User: The target is ribulose-phosphate 3-epimerase from Actinomycetes: MEATDDPVSLARHIRAAGVQAGFSLRPGTPIEPYLPTLDEFDLVLIMSVEPGFGGQKFMPDQLDKVRALRHEITTRGLATLIEIDGGISADTIAQAAEAGCDAFVAGSAIFTNDDPAAAVTNLRTLATL

The starting design is a 63-residue minibinder: REPIIVSKRDGLRPSDNPEYAVVILPDGSVFAIPRGRPAVLFVDSNGRVYEYDVRRNRLRRLR

Predicted complex (target, then binder):
């Protein structure tokens, strides 16, 4: 494997210099190849819609990646944050929290509301287990 | 850990947790990062590598 194209090798080098690292995965990218080196990353973003066009529905099958990540993080005592983006709303956030997400990216669920601050408060309440 | 709600509108910072800043990569990836670090490395969904310089608020592609 070419070192210049290996993001894990680059992350390891930069973290040795005291810099944090994160990576994101599209829905089609399996999580398993990233589990062995998860300790090299401080943040993982799970996309629960395909990036690009808006209006896509939340993909509940992406929560299997979250469960695998949470199990790995808990078992190995890691501090890695699990972030999820795509289709997060009052209807979907609780199941994402139950699966083990720490951070929840929401757009239209907040900004189509007459009171965006109240929308954020409501989402945080729903994500609190 | 308390849930972190990240508001995604025009690159705005999270509204509910002042300990985190928000960085949006060109592929649309949204990262909530702890404040107080000098830099953060991101690998986007296409494998592109970026360095976010926190002090300068600058993102550059390392590729």
């Amino acid at each position: 494997m070419e070192a210049t194209d290996d993001p894990v090798s680059l992350a390891r080098h930069i973290r040795a210099a005291g810099v944090q690292a994160g990576f994101s995965l599209r829905p089609g990218t399996p999580i398993e190849p990233y589990l062995p080196t998860l300790d090299e990353f401080d943040l993982v973003l799970i996309m629960s819609v395909e990036p690009g066009f808006g209006g896509q529905k939340f993909m509940p099958d992406q929560l299997d990646k979250v469960r695998a990540l949470r199990h790995e993080i808990t078992t190995r005592g890691l501090a890695t944050l699990i972030e999820i983006d795509g289709g997060i709303s009052a209807d979907t956030i609780a199941q994402a929290a139950e699966a083990g997400c720490d951070a929840f990216v929401a757009g239209s669920a907040i900004f189509t509301n007459d009171d965006p601050a109240a929308a954020v408060t409501n989402l945080r309440t729903l994500a609190t287990l | 850990r308390e849930p972190i709600i990240v508001s995604k509108r025009d690159g705005l910072r999270p509204s509910d947790n002042p300990e985190y800043a928000v960085v949006i990569l060109p592929d649309g990836s949204v990262f909530a990062i702890p404040r107080g670090r000098p830099a953060v490395l991101f690998v986007d969904s296409n494998g592109r590598v970026y360095e976010y310089d926190v002090r300068r608020n600058r993102l550059r592609r390392l590729r």

Where do they meet?

Expert: Binder strand 1 pairs with the target backbone at Asp102, Phe104 and Ala106, and strand 4 at Gln20, Gly22 and Ser24. Strand 3 and several loops add further contacts. All structures and binding outcomes here are computed predictions, not measurements.

User: The first round tries S29K. Is binding up, down or flat?

Expert: Sharply down, in the prediction. Binder Ser29, on strand 3, hydrogen-bonds to target Ser24. With lysine, no reliable complex emerges, possibly because a long, charged side chain cannot fit where a small hydroxyl does. The start remains the working design.

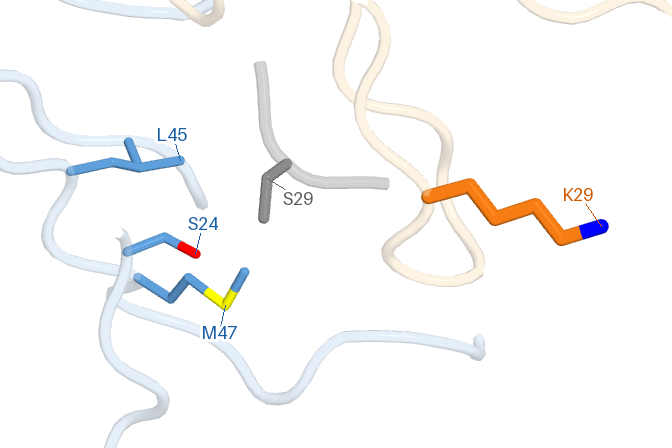
S29K is overlaid on the earlier pose, with the old side chain gray, the new one orange, and target Ser24, Leu45 and Met47 blue. Each close-up shows one of several predicted models, with close polar atoms joined by dashes; the description keeps to bonds found in a majority of the models.

User: Is the R9F variant a stronger binder?

Expert: No, it is predicted to be much weaker. Arg9, in a binder loop, rests against target Phe111. Pairing two aromatic rings sounds reasonable, but the variant cannot be placed with confidence.

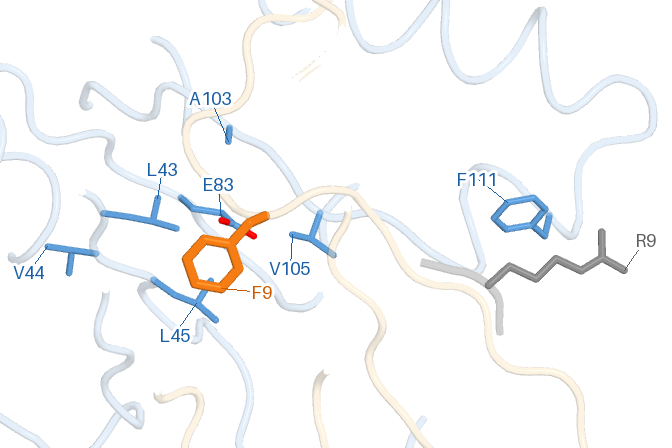
R9F is overlaid on the earlier pose, with target residues including Leu45, Val105 and Phe111.

User: Does P34K+V40T+N46D improve binding?

Expert: Yes, it is a predicted improvement. On binder strand 3, Lys34 makes a backbone hydrogen bond to target Gln20, where proline only packed. On strand 4, Thr40 keeps valine's shape and contact with Gln20 while adding a hydrogen bond. Loop residue Asp46 turns a hydrogen bond with target Arg26 into a salt bridge. Better polar pairing plausibly helps, though no single substitution can be credited. All three enter the working design.

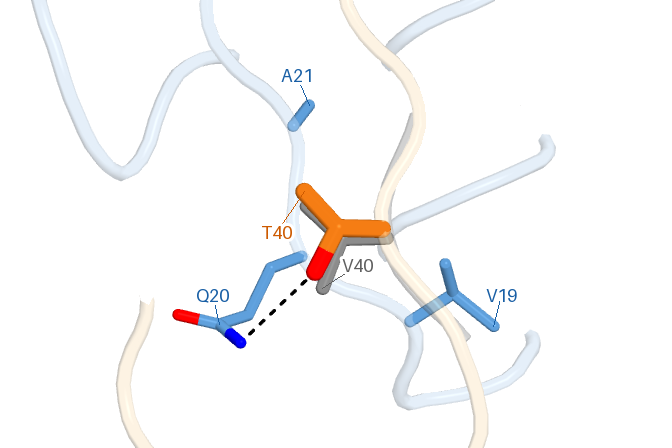
V40T is shown with target Val19, Gln20 and Ala21.

User: Should R9Y go into affinity maturation?

Expert: No, it seems to undermine modelled binding severely. Tyrosine offers a more polar ring than phenylalanine in place of the arginine touching target Phe111, yet the binder again has no dependable placement.

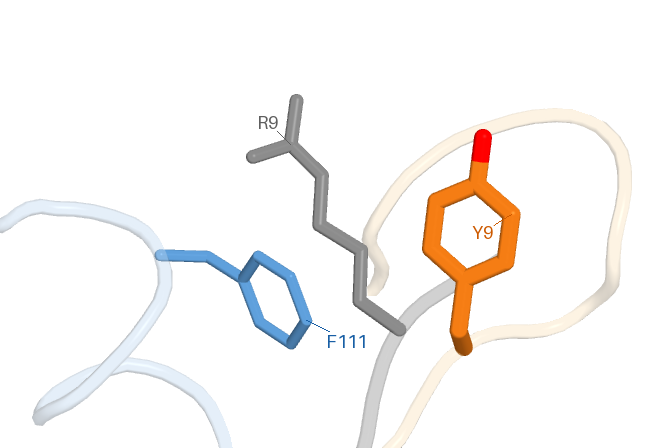
R9Y is shown with target Phe111.

User: Which way does binding move with F31L+R37S+F42H?

Expert: Far down, by prediction. In the working design, Phe31 lies against target Phe23, Ser24, Leu43 and Leu45, binder Arg37 meets target Gln20, and binder Phe42 grazes target Gly22. The variant yields no trustworthy complex, and this round cannot apportion the blame.

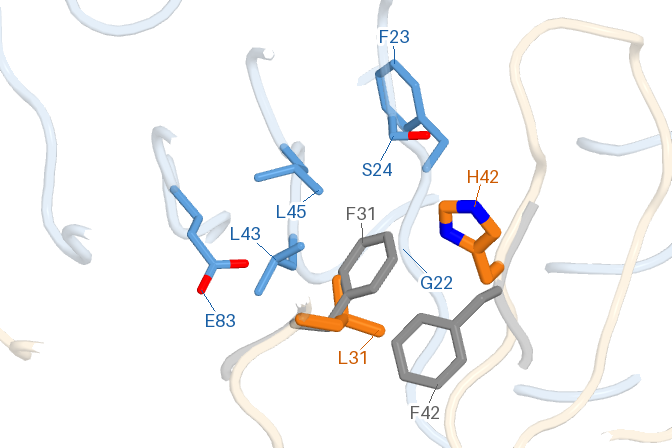
F31L and F42H are shown with target Gly22, Phe23, Ser24, Leu43, Leu45 and Glu83.

User: Does R9V make a stronger binder?

Expert: No, a far weaker one is expected, with no clear binding mode. A small branched residue fares poorly just as the rings do, so hydrophobicity near target Phe111 seems insufficient. Arginine's charge or flexibility may matter, though its contact doesn't reveal why.

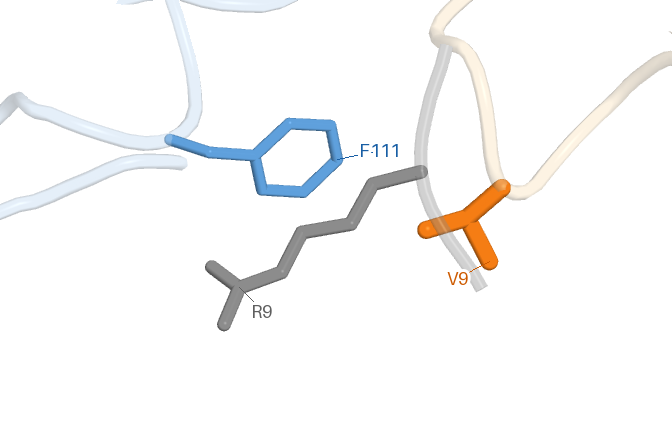
R9V is shown with target Phe111.

User: Is F31L alone an improvement?

Expert: No, it is a large predicted regression, enough by itself to leave the docking uncertain. Leucine is still hydrophobic, but probably cannot cover the patch around target Phe23, Leu43 and Leu45 as the broad ring on binder strand 3 does.

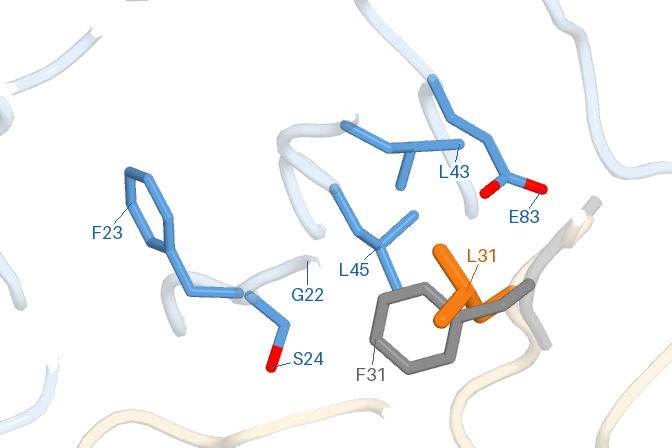
F31L is shown with target residues including Phe23, Ser24, Leu43 and Leu45.

User: Should K34Y+A39I+L41P be carried forward?

Expert: No, it appears to undermine computed binding badly. On binder strand 4, Ala39 and Leu41 pair with the target backbone at Gln20 and Gly22, whereas Ile39 and Pro41 make no lasting contact. The binder shifts: its Tyr34 now meets target Leu10 and Gly22, its Phe31 leaves target Phe23, and its Asp16 loses a salt bridge with target Arg124. Proline lacks the amide hydrogen used in strand pairing, making it a suspect, though it isn't tested alone.

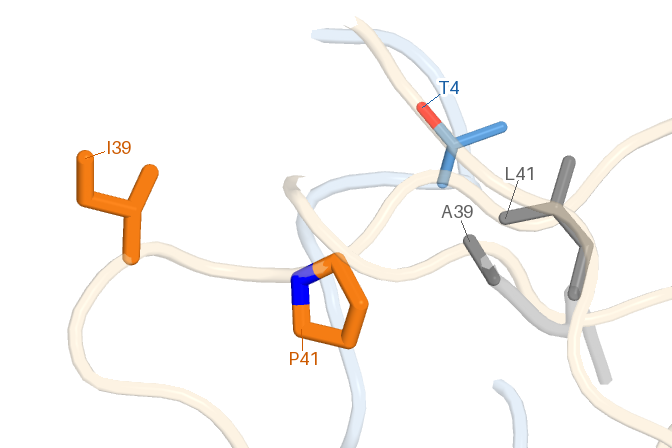
L41P and A39I are shown with target Thr4, the old binder overlaid on the new pose.

User: Up, down or flat after Y20Q?

Expert: Predicted binding is steeply down. Binder Tyr20, on strand 2, leans on target Leu81. Glutamine presumably offers that leucine less nonpolar surface, and no convincing complex results.

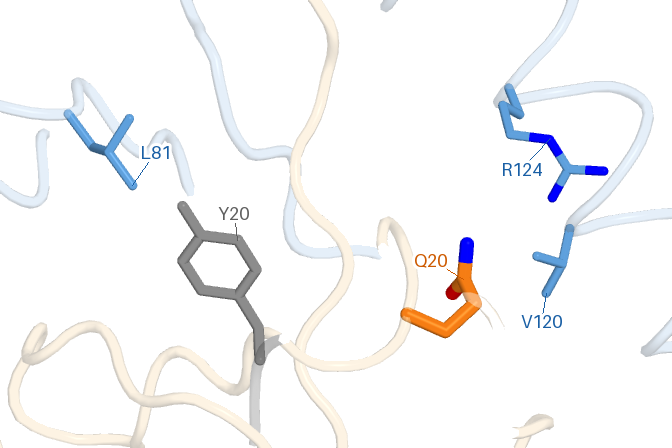
Y20Q is overlaid on the earlier pose, with target Leu81, Val120 and Arg124.

User: Is the F42L variant stronger?

Expert: Yes, it is predicted to be stronger. On binder strand 4, Phe42 only brushes target Gly22, while Leu42 settles against it. Binder Pro38 also gains contact with target Gly18. Glycine has no side chain, and the smaller leucine may fit more closely against its exposed backbone. Leu42 joins the working design.

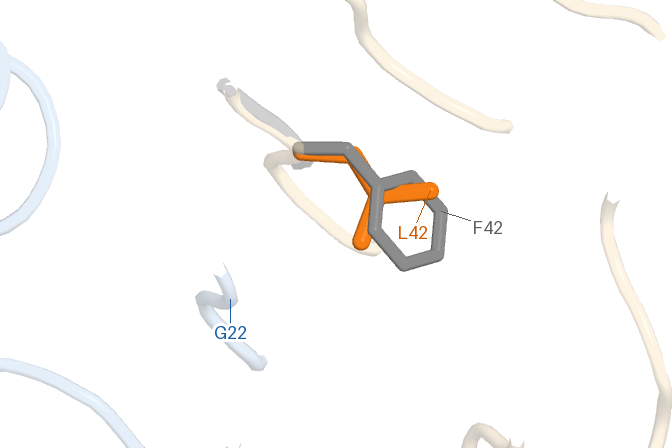
F42L is shown with target Gly22.

User: Does G47V represent an improvement?

Expert: No, a major regression is predicted, with the binder's placement unresolved. Gly47, on binder strand 5, has no persistent target contact, so contacts don't explain this. Glycine may permit a backbone shape that valine resists, just after the loop carrying Asp46.

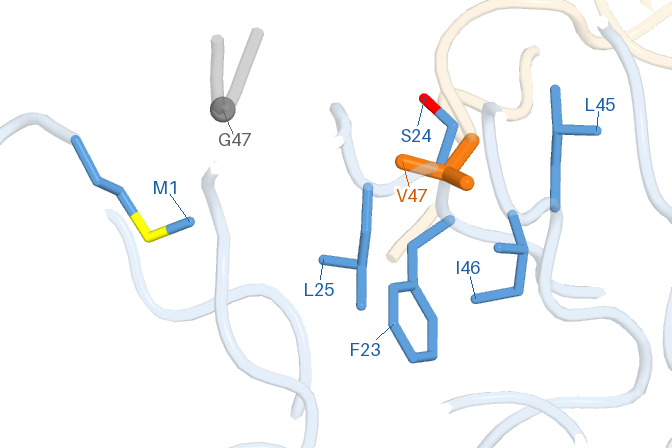
G47V is overlaid on the earlier pose, with target residues including Phe23, Ser24 and Leu25.

User: Does I4K belong in affinity maturation?

Expert: No, it is expected to weaken binding greatly. Binder Ile4, on strand 1, pairs with the backbone of target Asp102 and Phe104 and touches Ala103. Lysine gives no reliable complex despite the nearby aspartate, suggesting that a hydrophobic, strand-favoring residue suits this spot.

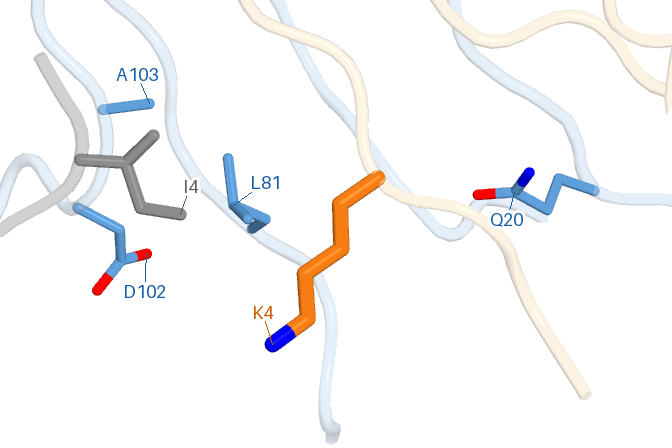
I4K is overlaid on the earlier pose, with target Gln20, Leu81, Asp102 and Ala103.

User: Where does binding go with D16S?

Expert: Far down, as modelled. Asp16, in a binder loop, touches target Val120 and forms a salt bridge with Arg124. The short, neutral serine keeps neither contact, which likely explains the drop. Binder Pro38 also loses target Gly18.

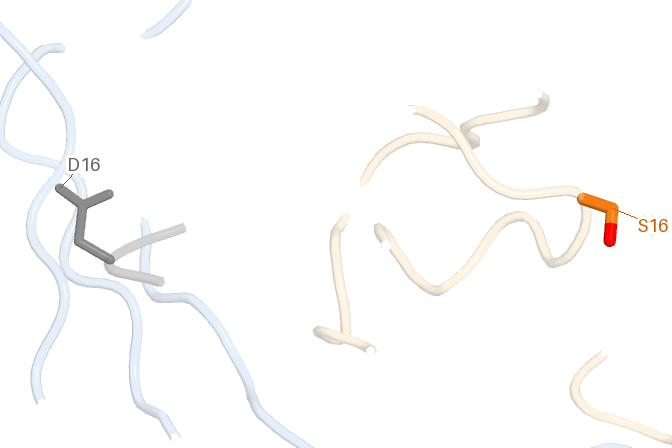
D16S is shown with the old binder overlaid on the new pose and no target residue close enough to draw.

User: And is D16R a stronger binder?

Expert: No, it is predicted to be much weaker, with no well-defined complex. Arginine could repel target Arg124, but since serine also fares badly, losing the negative charge is the simpler shared explanation.

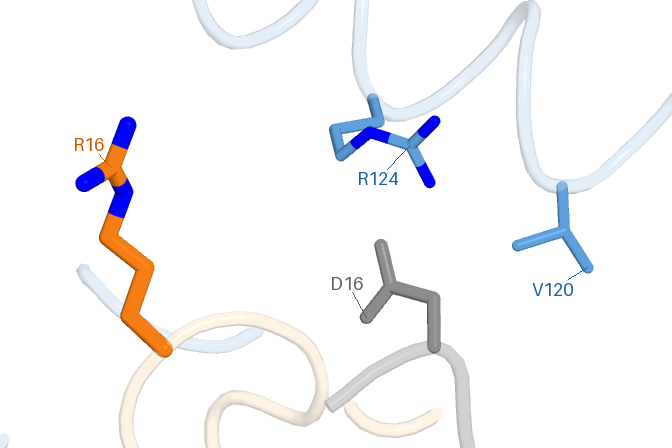
D16R is overlaid on the earlier pose, with target Val120 and Arg124.

User: Is P3N an improvement?

Expert: No, computed binding regresses heavily. Binder Pro3, just before strand 1, nestles against target Phe104, Ala127 and Thr128. Asparagine leaves the docking in doubt, perhaps because this largely nonpolar spot prefers a compact, rigid ring.

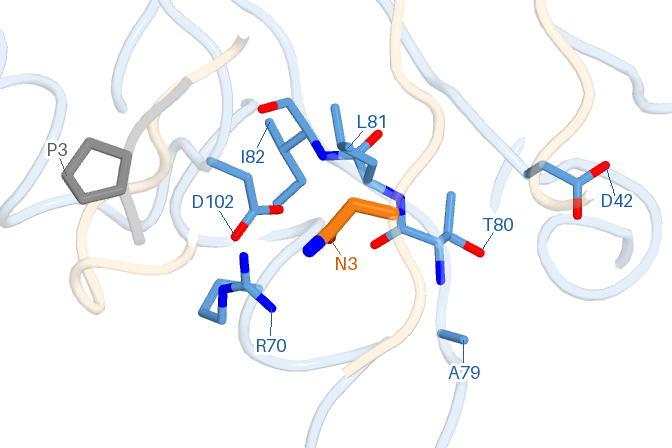
P3N is overlaid on the earlier pose, with target residues including Thr80, Leu81 and Asp102.

User: Should R13Y be taken forward?

Expert: Yes, it seems to boost predicted binding. Neither arginine nor tyrosine at this binder loop position steadily touches the target, and binder Arg63 loses its contact with target Asp5, so the contacts don't account for the gain. Tyr13 enters the working design.

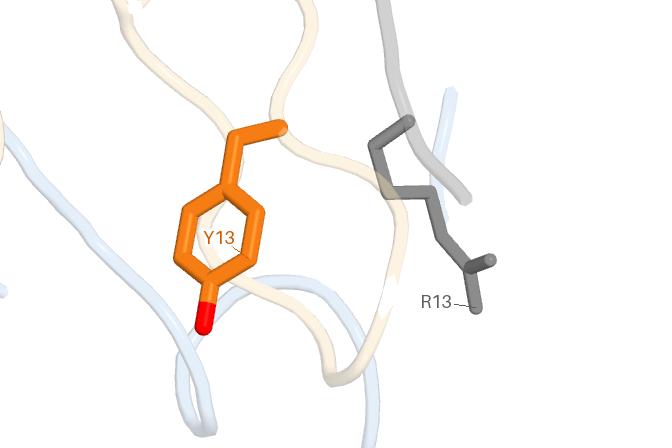
R13Y is shown with the old binder overlaid on the new pose and no target residue close enough to draw.

User: Up, down or flat with I4F+L41N+R63F?

Expert: A long way down in the prediction, with no credible complex. Binder Ile4 and Leu41 sit on the two pairing strands, the first against target Ala103 and the second against Ala11 and Ala21. Binder Arg63, on strand 6, has no stable contact. Added bulk at position 4 or polarity at 41 could be responsible, but the effects can't be separated.

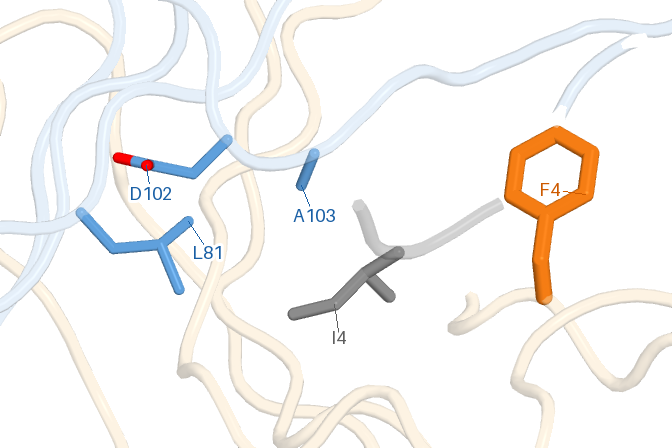
I4F is overlaid on the earlier pose, with target Leu81, Asp102 and Ala103.

User: Which design comes out best?

Expert: The one carrying R13Y+P34K+V40T+F42L+N46D, which has a confidently modelled interface and is predicted to bind far better than the start: REPIIVSKRDGLYPSDNPEYAVVILPDGSVFAIKRGRPATLLVDSDGRVYEYDVRRNRLRRLR

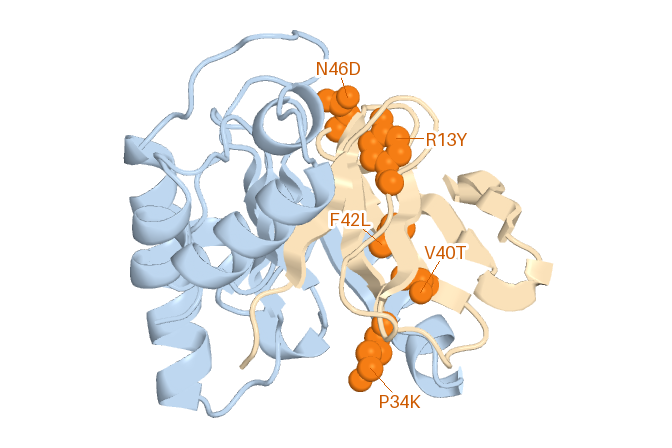
The whole final complex shows the target in pale blue and the binder in pale orange, with side chains that differ from the start as orange spheres.

User: What does this target want from a binder?

Expert: The predictions favor two binder strands paired with the target's backbone, through Ile4, Val6 and Lys8 on one and Ala39, Leu41 and Val43 on the other. Around them, they favor well-fitted nonpolar surface: binder Pro3 against target Phe104, Ile4 against Ala103, Tyr20 against Leu81, the Phe31 ring against Leu43 and Leu45, and Leu42 against Gly22.

Among polar contacts, they favor an acidic binder residue 16 facing target Arg124 and a small Ser29 beside target Ser24. Binder Lys34, Thr40 and Asp46, facing target Gln20 and Arg26, are supported as a group. Binder Arg9, Tyr13 and Gly47 are preferred for less clear reasons.

They argue against lysine at binder positions 4 or 29, polar amides at 3 or 20, hydrophobic replacements at 9, shrinking Phe31 and removing Asp16's charge. More tentatively, they argue against putting proline in a pairing strand.